# Editing a nanobody against Gp0.42

The target was Gp0.42, possibly a single domain of it: MISAKEARQKLRELHPSEIKCEDVMAELEHLIDLSIEDNKRRVSMKVFTDQVSHTELEVVKEKLEELGYRVKYLPKGPLSNVSMITEIEINVYF

The starting nanobody, numbered sequentially rather than by an antibody scheme: DVQLQASGGGSVQAGGSLRLSCVASQNIDNFSYMGWYRQVPGSQRERVALILRYNIIYAGSVEGRFTISRDNAKNSIYLQMNNLKPEDSAVYYCRAFSSPNYWGQGTQVTVSS

The predicted pose of the binder on its target:
């Protein structure tokens, strides 16, 4: 039986996302560097649910937590209708 | 070696608008990100706005009044500055983030009350 991590990797390969985990990680790296310059301990990054898959975001969170960051995802939408979640705010603490 | 040419500065009354332009000598997709900084004499350069691949970051003092944008076809970034205030008076610098980082020559913005 494959691990959950291996299953997610197969999902990523079979169902490609427009924006990949690697793209999100690269941008977060720049945001973290800028936050360190500003003597801050937190970054926020917004992504859109039609551009990045849930599976890619699960991998992002896993990789960040492996590096020692605390990660919190906040779903957002333009209205208070839960079926209209269009954005996810990625919050990374260090 | 990369060259950045900033332009569009000038004098304006408070409440006015200006649009800064920065043209790079190479494809701006080659940079990690770009942005605008400003400096008042006697102070360190202050970050004003950054444009990354997927995010835009503004200094709190300019958010809602300034808009950074990018035109890859013209190898340019822009800073639209609305509702200008006297405290926005500074030399504005364009920056490209790579290894090494590149700076443009400044363009003066003067806002009179």
């Amino acid at each position: 039986m494959i691990s959950a991590k291996e299953a997610r990797q197969k999902l990523r390969e079979l169902h490609p996302s427009e924006i990949k985990c690697e793209d999100v990680m690269a941008e977060l790296e720049h945001l973290i560097d800028l936050s360190i310059e500003d003597n801050k301990r937190r970054v926020s990054m917004k992504v859109f649910t039609d551009q990045v898959s849930h599976t890619e975001l699960e991998v992002v969170k896993e990789k960040l937590e492996e590096l020692g960051y605390r990660v919190k995802y906040l779903p957002k939408g333009p209205l208070s209708n839960v079926s209209m979640i269009t954005e996810i705010e990625i919050n990374v603490y260090f | 070696d990369v060259q950045l040419q900033a332009s569009g500065g000038g004098s304006v009354q408070a409440g006015g608008s200006l649009r800064l332009s920065c043209v790079a000598s190479q494809n701006i997709d080659n940079f990690s990100y770009m942005g605008w900084y400003r400096q008042v004499p006697g102070s360190q350069r202050e970050r004003v706005a950054l444009i990354l691949r997927y995010n835009i970051i503004y200094a709190g003092s300019v958010e809602g009044r300034f808009t950074i944008s990018r035109d890859n076809a013209k190898n340019s970034i822009y800073l639209q500055m609305n509702n200008l205030k006297p405290e926005d008076s500074a030399v504005y610098y364009c920056r490209a983030f790579s290894s090494p980082n590149y700076w443009g020559q400044g363009t003066q913005v003067t806002v009179s009350s």

All structures and binding effects described here were computed, not measured.

## Round 1: Y33E, L50M, N55D

The binder's Y33, in CDR1, lay against target H30 and L34. In CDR2, L50 touched target L34 and N55 hydrogen-bonded to target E27. Basically, these edits pushed predicted binding far downward, and the starting design remained the reference, the best so far.

No reliable pose emerged. Two new carboxylates near an acidic target helix may have been repelled, and position 33 also lost its ring.

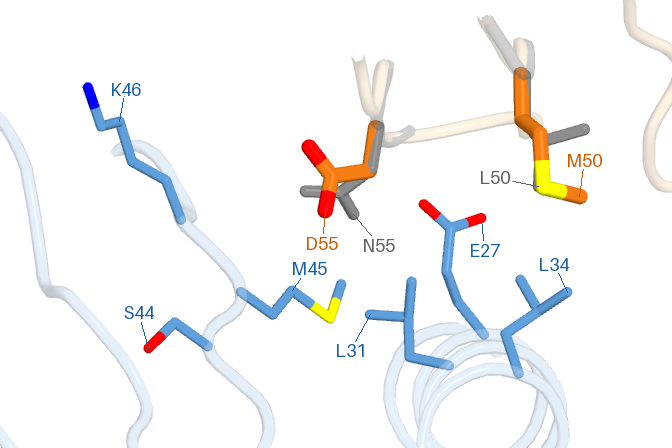
N55D and L50M laid onto the earlier pose near target E27, L31 and L34, with old side chains gray, new ones orange and target residues blue. Only one of the repeated predictions is pictured each time, with dashes for its possible hydrogen bonds; the discussion ignores those that don't recur across predictions.

## Round 2: Y33W, L52W

Binder Y33 covered target H30 and L34, while L52 in CDR2 rested on target E27 and L31. With both scored as tryptophan, the predicted verdict was a loss.

The complex could not be modelled with confidence. Two bulky indoles may have crowded the same stretch of helix.

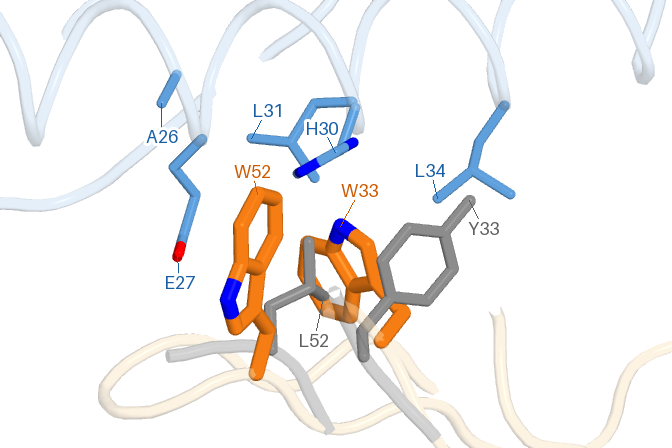
L52W and Y33W laid onto the earlier pose beside target E27, H30, L31 and L34.

## Round 3: R53K, I57Q

Two changes were made to the binder's CDR2, where R53 made a backbone hydrogen bond to target E27 and I57 touched target L31. The predicted outcome for binding was an improvement, and this variant became the reference.

K53 kept the backbone bond. Q57 still touched target L31, and its polar amide allowed a hydrogen bond to the backbone of target S44. Elsewhere, binder L52 reached target H30, N55 reached target M45, and R95 formed a salt bridge with target E37. These additions plausibly helped, though neither edit can be credited alone.

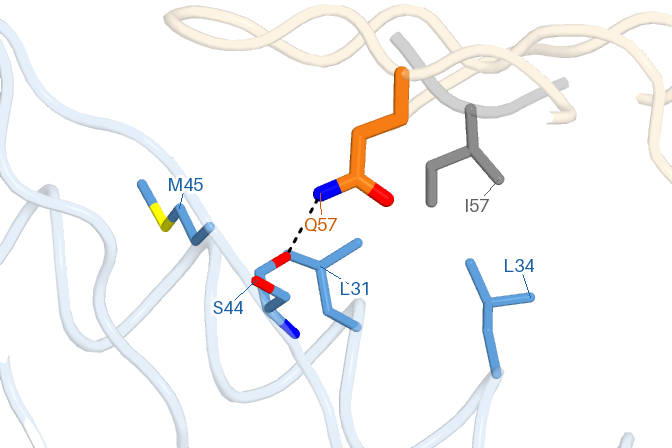
I57Q with target L31, L34, S44 and M45.

## Round 4: L52N, Y54D

Binder L52 now touched target E27, H30 and L31. Its CDR2 neighbor Y54 lay across target I19, D23 and E27, with a backbone hydrogen bond to E27. The prediction marked this pair as probably a much worse binder.

There was no dependable pose. Both edits removed nonpolar surface, and an aspartate at 54 would have faced two target carboxylates.

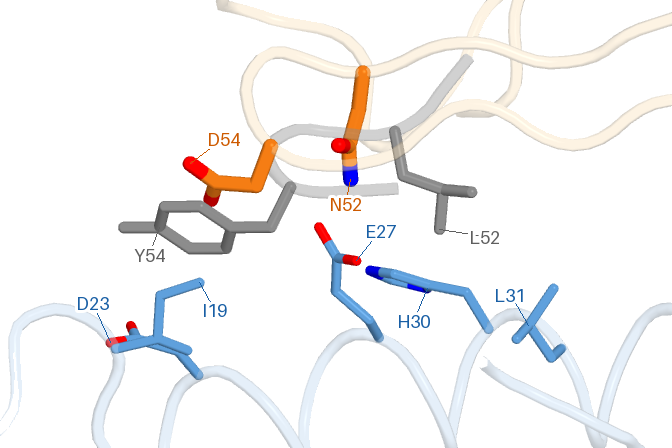
Y54D and L52N laid onto the earlier pose near target I19, D23, E27 and L31.

## Round 5: Y33N, R95Y

Binder Y33 sat on target H30 and L34, and R95 in CDR3 paired with target E37. Basically, replacing them sent predicted binding sharply downward.

The binder's placement became uncertain. Asparagine offers little surface to a leucine and tyrosine cannot form a salt bridge, so either edit could have been responsible.

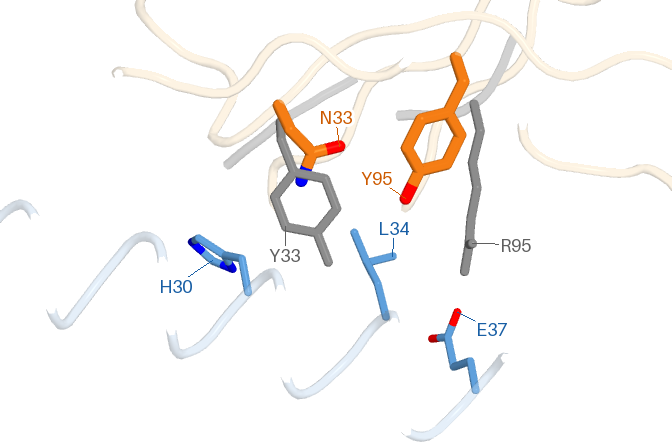
Y33N and R95Y with target H30, L34 and E37.

## Round 6: D29S, L50M

Binder D29, in CDR1, had no consistent contact with the target, while L50 touched target L34. Once the pair was scored, the predicted verdict was a gain, making this the new reference.

S29 stayed out of steady contact, M50 still met target L34, and binder L52 lost target H30. The contacts did not explain the gain. It did suggest that L50M was not the main problem in round 1.

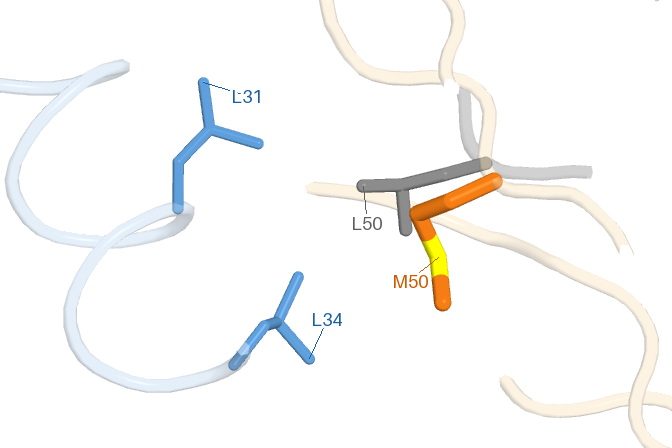
L50M beside target L31 and L34.

## Round 7: L52H, Y54R

The binder was changed at L52, which lay on target E27 and L31, and at Y54, which spanned target I19, D23 and E27. The predicted outcome for binding was a steep decline.

No trustworthy pose was found. Arginine might seem suited to the target's acids, but nonpolar packing at one or both positions apparently mattered more than complementary charge.

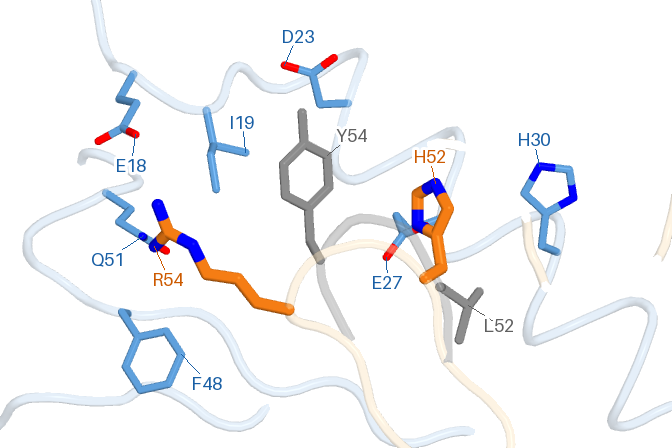
Y54R and L52H laid onto the earlier pose near target I19, D23, E27 and H30.

## Round 8: N55V, F97I

In this reference, binder N55 made a backbone hydrogen bond to target E27, touched target M45 and bonded to the backbone of target K46. F97, in CDR3, only grazed target H30. The computed reading was that the variant was probably a far worse binder.

V55 kept the E27 and M45 contacts but lost the K46 bond, and I97 brushed target L34. Binder Y33 also left target H30, and Q57 left target L31, so the damage may have spread beyond the edited sites.

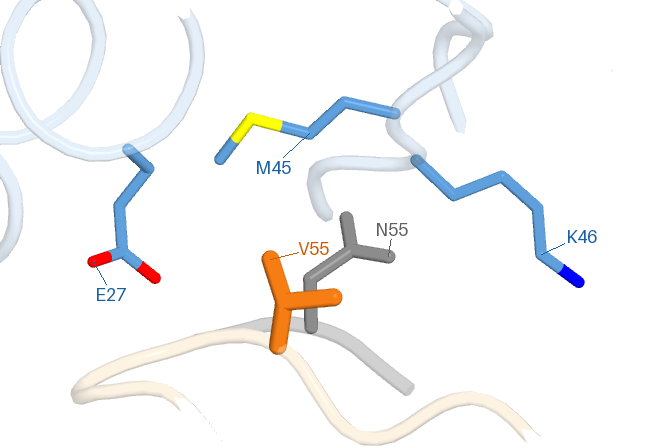
N55V with target E27, M45 and K46.

## Round 9: S32K, Y33V

In the binder's CDR1, S32 touched and hydrogen-bonded to target H30, while Y33 spanned target H30 and L34. Basically, the two edits drove predicted binding a long way down.

K32 scarcely reached target H30, and V33 touched H30 alone. Binder F97 moved against target L34, evidently without compensating. Valine was probably too short to bridge both residues, and lysine may have suited the histidine poorly.

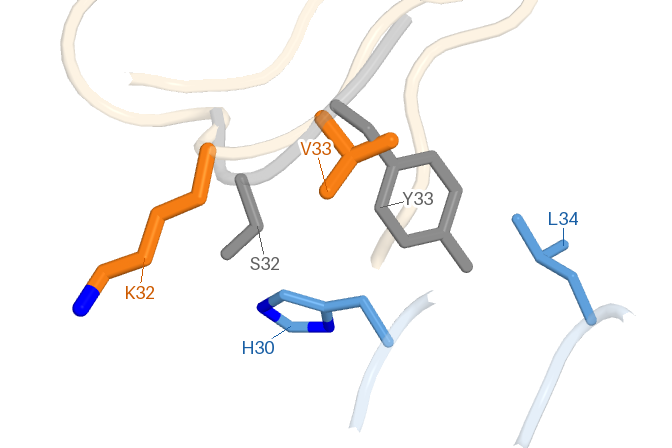
Y33V and S32K with target H30 and L34.

## Round 10: Y54F, N55Y

Binder Y54 contacted target I19, D23 and E27, and N55 contacted target E27, M45 and K46. When these edits were scored, the predicted verdict was roughly neutral, and the reference stayed.

F54 kept the old contacts and added target V24 and M45. Y55 kept both hydrogen bonds and packed more widely, including against target L31. However, binder Q57 lost target L31 and its S44 bond, so gains and losses may have cancelled. The hydroxyl at 54 appeared dispensable.

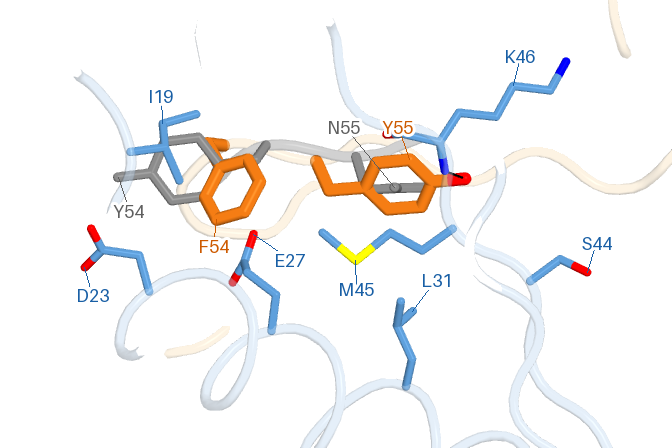
Y54F and N55Y among target I19, D23, E27, L31, M45 and K46.

## Round 11: S32N, N55T

Changes were made to binder S32, hydrogen-bonded to target H30, and N55, which reached target E27, M45 and K46. The predicted outcome for binding was a decline.

N32 touched target H30 without the bond. T55 kept the backbone bond to target E27 and added a second hydrogen bond there, but gave up M45 and K46. Binder F97 gained target L34, while Q57 lost target L31. The losses presumably outweighed the gains.

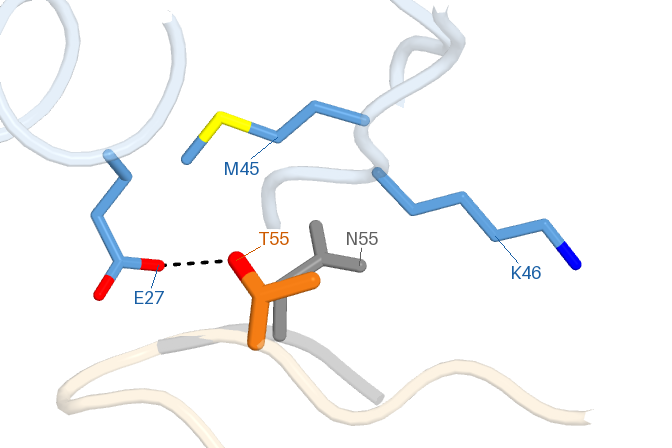
N55T with target E27, M45 and K46.

## Round 12: Y33R, Y54V

These binder tyrosines sat at different parts of the site, Y33 on target H30 and L34, and Y54 on target I19, D23 and E27. By prediction, replacing them probably made a much poorer binder.

No convincing pose remained. Neither replacement offers a flat ring, and the binder may have lost two supports at once.

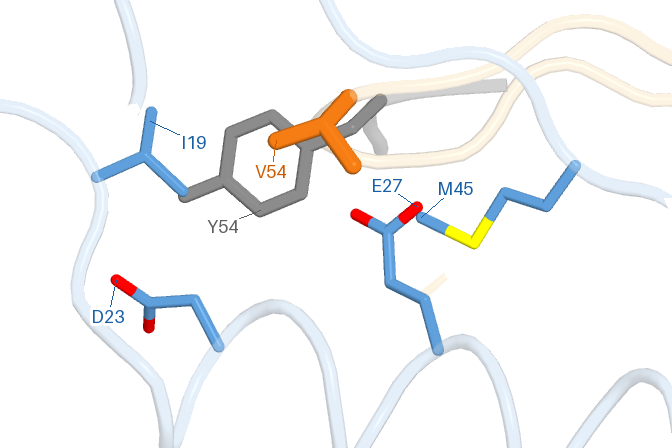
Y54V with target I19, D23, E27 and M45.

## Round 13: Y33M, Q57N

Binder Y33 bridged target H30 and L34, while Q57 touched target L31 and bonded to the backbone of target S44. Basically, this pair pushed predicted binding far lower.

M33 held only target H30, and the shorter N57 traded its contacts for target L34. Binder L52, Y54 and N55 picked up target H30, M45 and L31 respectively, but R95 lost its salt bridge to target E37. The extra packing apparently could not replace what was lost.

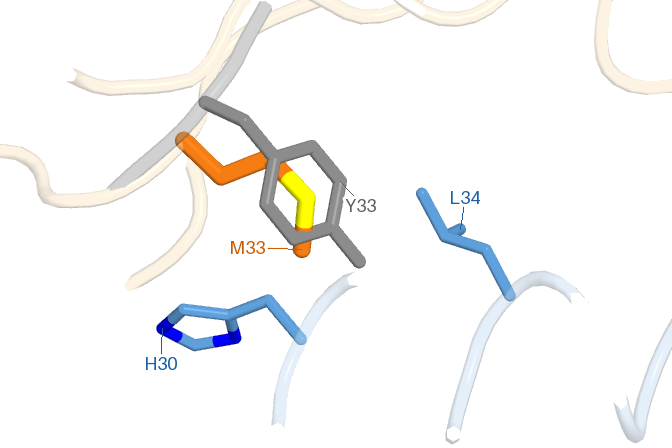
Y33M with target H30 and L34.

## Round 14: Y33I, L52V, Q57I

Binder Y33 touched target H30 and L34, L52 touched target E27 and L31, and Q57 reached target L31 and S44. With all three edits scored together, the predicted verdict was a heavy loss.

The pose was unreliable. Isoleucine at 57 had been tolerated in the starting design, so suspicion fell on positions 33 and 52, where beta-branched side chains may have fitted poorly.

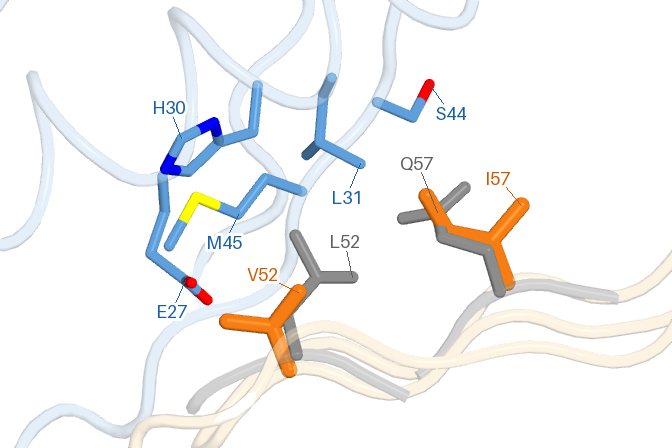
Q57I and L52V laid onto the earlier pose near target E27, L31, S44 and M45.

## Round 15: K53R, N55F

The binder was altered at K53, whose backbone bonded to target E27, and at N55, which contacted target E27, M45 and K46. The predicted outcome for binding was a large decline.

No pose was well supported. Arginine at 53 merely restored the starting residue, which pointed toward F55. Yet tyrosine had been accommodated there in round 10, alongside Y54F, so bulk alone was no explanation.

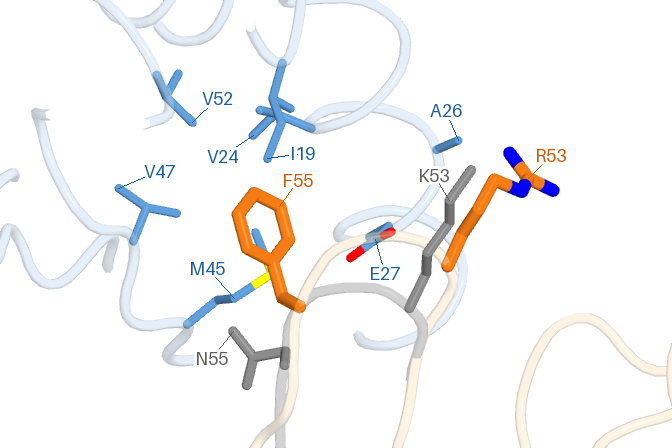
N55F and K53R with target I19, V24, E27 and M45.

## Round 16: S32D, N55T, N101T

Binder S32 hydrogen-bonded to target H30, N55 reached target E27, M45 and K46, and N101 in CDR3 had no lasting target contact. The computation marked this variant as probably a better binder, and it became the reference.

D32 rested on target H30, and T101 still made no steady contact. T55 bonded twice to target E27 and touched L31. Binder Y54 gained target M45, while Q57 lost its S44 bond.

Round 11 had also carried N55T, so the difference lay in aspartate rather than asparagine at 32, in N101T, or in both. Aspartate might attract a protonated histidine, although no salt bridge appeared.

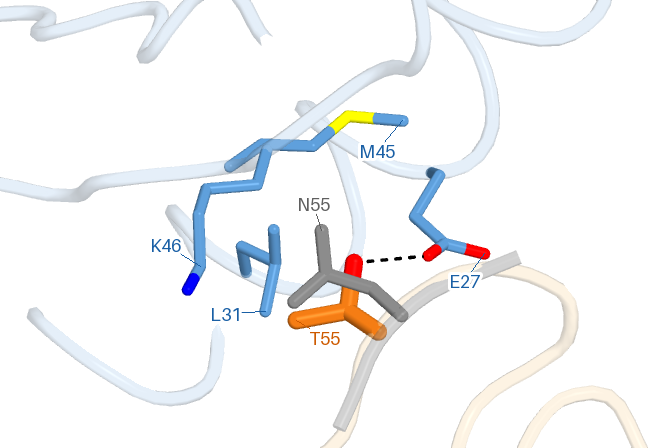
N55T with target E27, L31, M45 and K46.

## Round 17: L52I, R95D

Binder L52 lay on target E27 and L31, and R95 formed the salt bridge to target E37. Basically, these edits sent predicted binding steeply downward.

The binder could not be placed reliably. Aspartate probably turned attraction to target E37 into repulsion, which left the effect of the subtler isoleucine edit unknown.

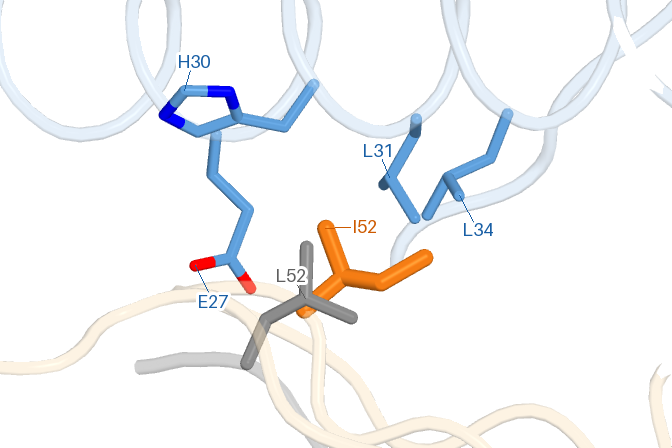
L52I laid onto the earlier pose beside target E27, H30, L31 and L34.

## Round 18: K53H, R95W

Binder K53 held target E27 through its backbone, and R95 paired with target E37. After scoring, the predicted verdict was a large loss.

H53 kept the backbone bond, but W95 found no steady partner. Binder Q57 regained its bond to target S44, while T55 lost target L31. The missing salt bridge was a likely cause, though losing the charge at 53 could also have contributed.

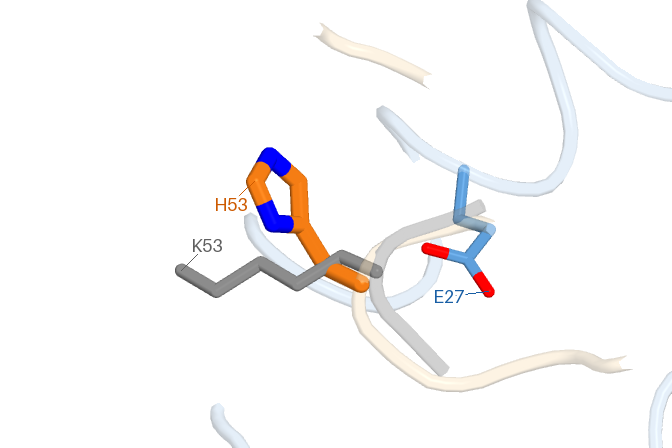
K53H beside target E27.

## What Gp0.42 wants from a binder

The best design came from round 16 and carried D29S, S32D, L50M, R53K, N55T, I57Q and N101T: DVQLQASGGGSVQAGGSLRLSCVASQNISNFDYMGWYRQVPGSQRERVAMILKYTIQYAGSVEGRFTISRDNAKNSIYLQMNNLKPEDSAVYYCRAFSSPTYWGQGTQVTVSS

Its modelled interface was confident, and it was predicted to bind far better than the starting design.

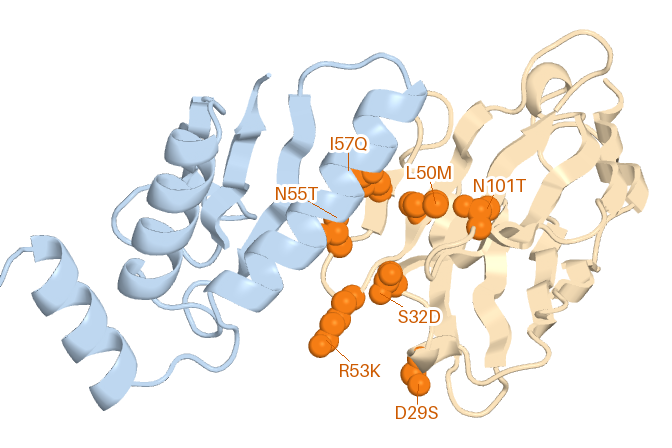
The whole final complex, with the target pale blue, the binder pale orange and side chains that differ from the start as orange spheres.

Because edits always came in groups, preferences at single positions remain inferences. The predictions favored covering the target's helical face with tyrosine at binder position 33, across H30 and L34, and leucine at 52, against E27 and L31. Every variant that replaced either fared worse. Position 54 appeared to need an aromatic ring, tyrosine or phenylalanine, over target I19, D23 and E27.

Around this core, the predictions favored backbone hydrogen bonds from binder positions 53 to 55 to target E27, and arginine at 95 opposite target E37. Framework R47, never edited, ended up contacting target L34 and forming a salt bridge with D38. The best combination also placed binder D32 on target H30, M50 on L34, and T55 and Q57 on L31, with lysine at 53. The preference at 55 seemed to depend on the accompanying edits.

The predictions argued against shrinking or charging the binder's core side chains, enlarging 33 and 52 together, placing carboxylates opposite the target's acids, or giving up the positive charge at 95.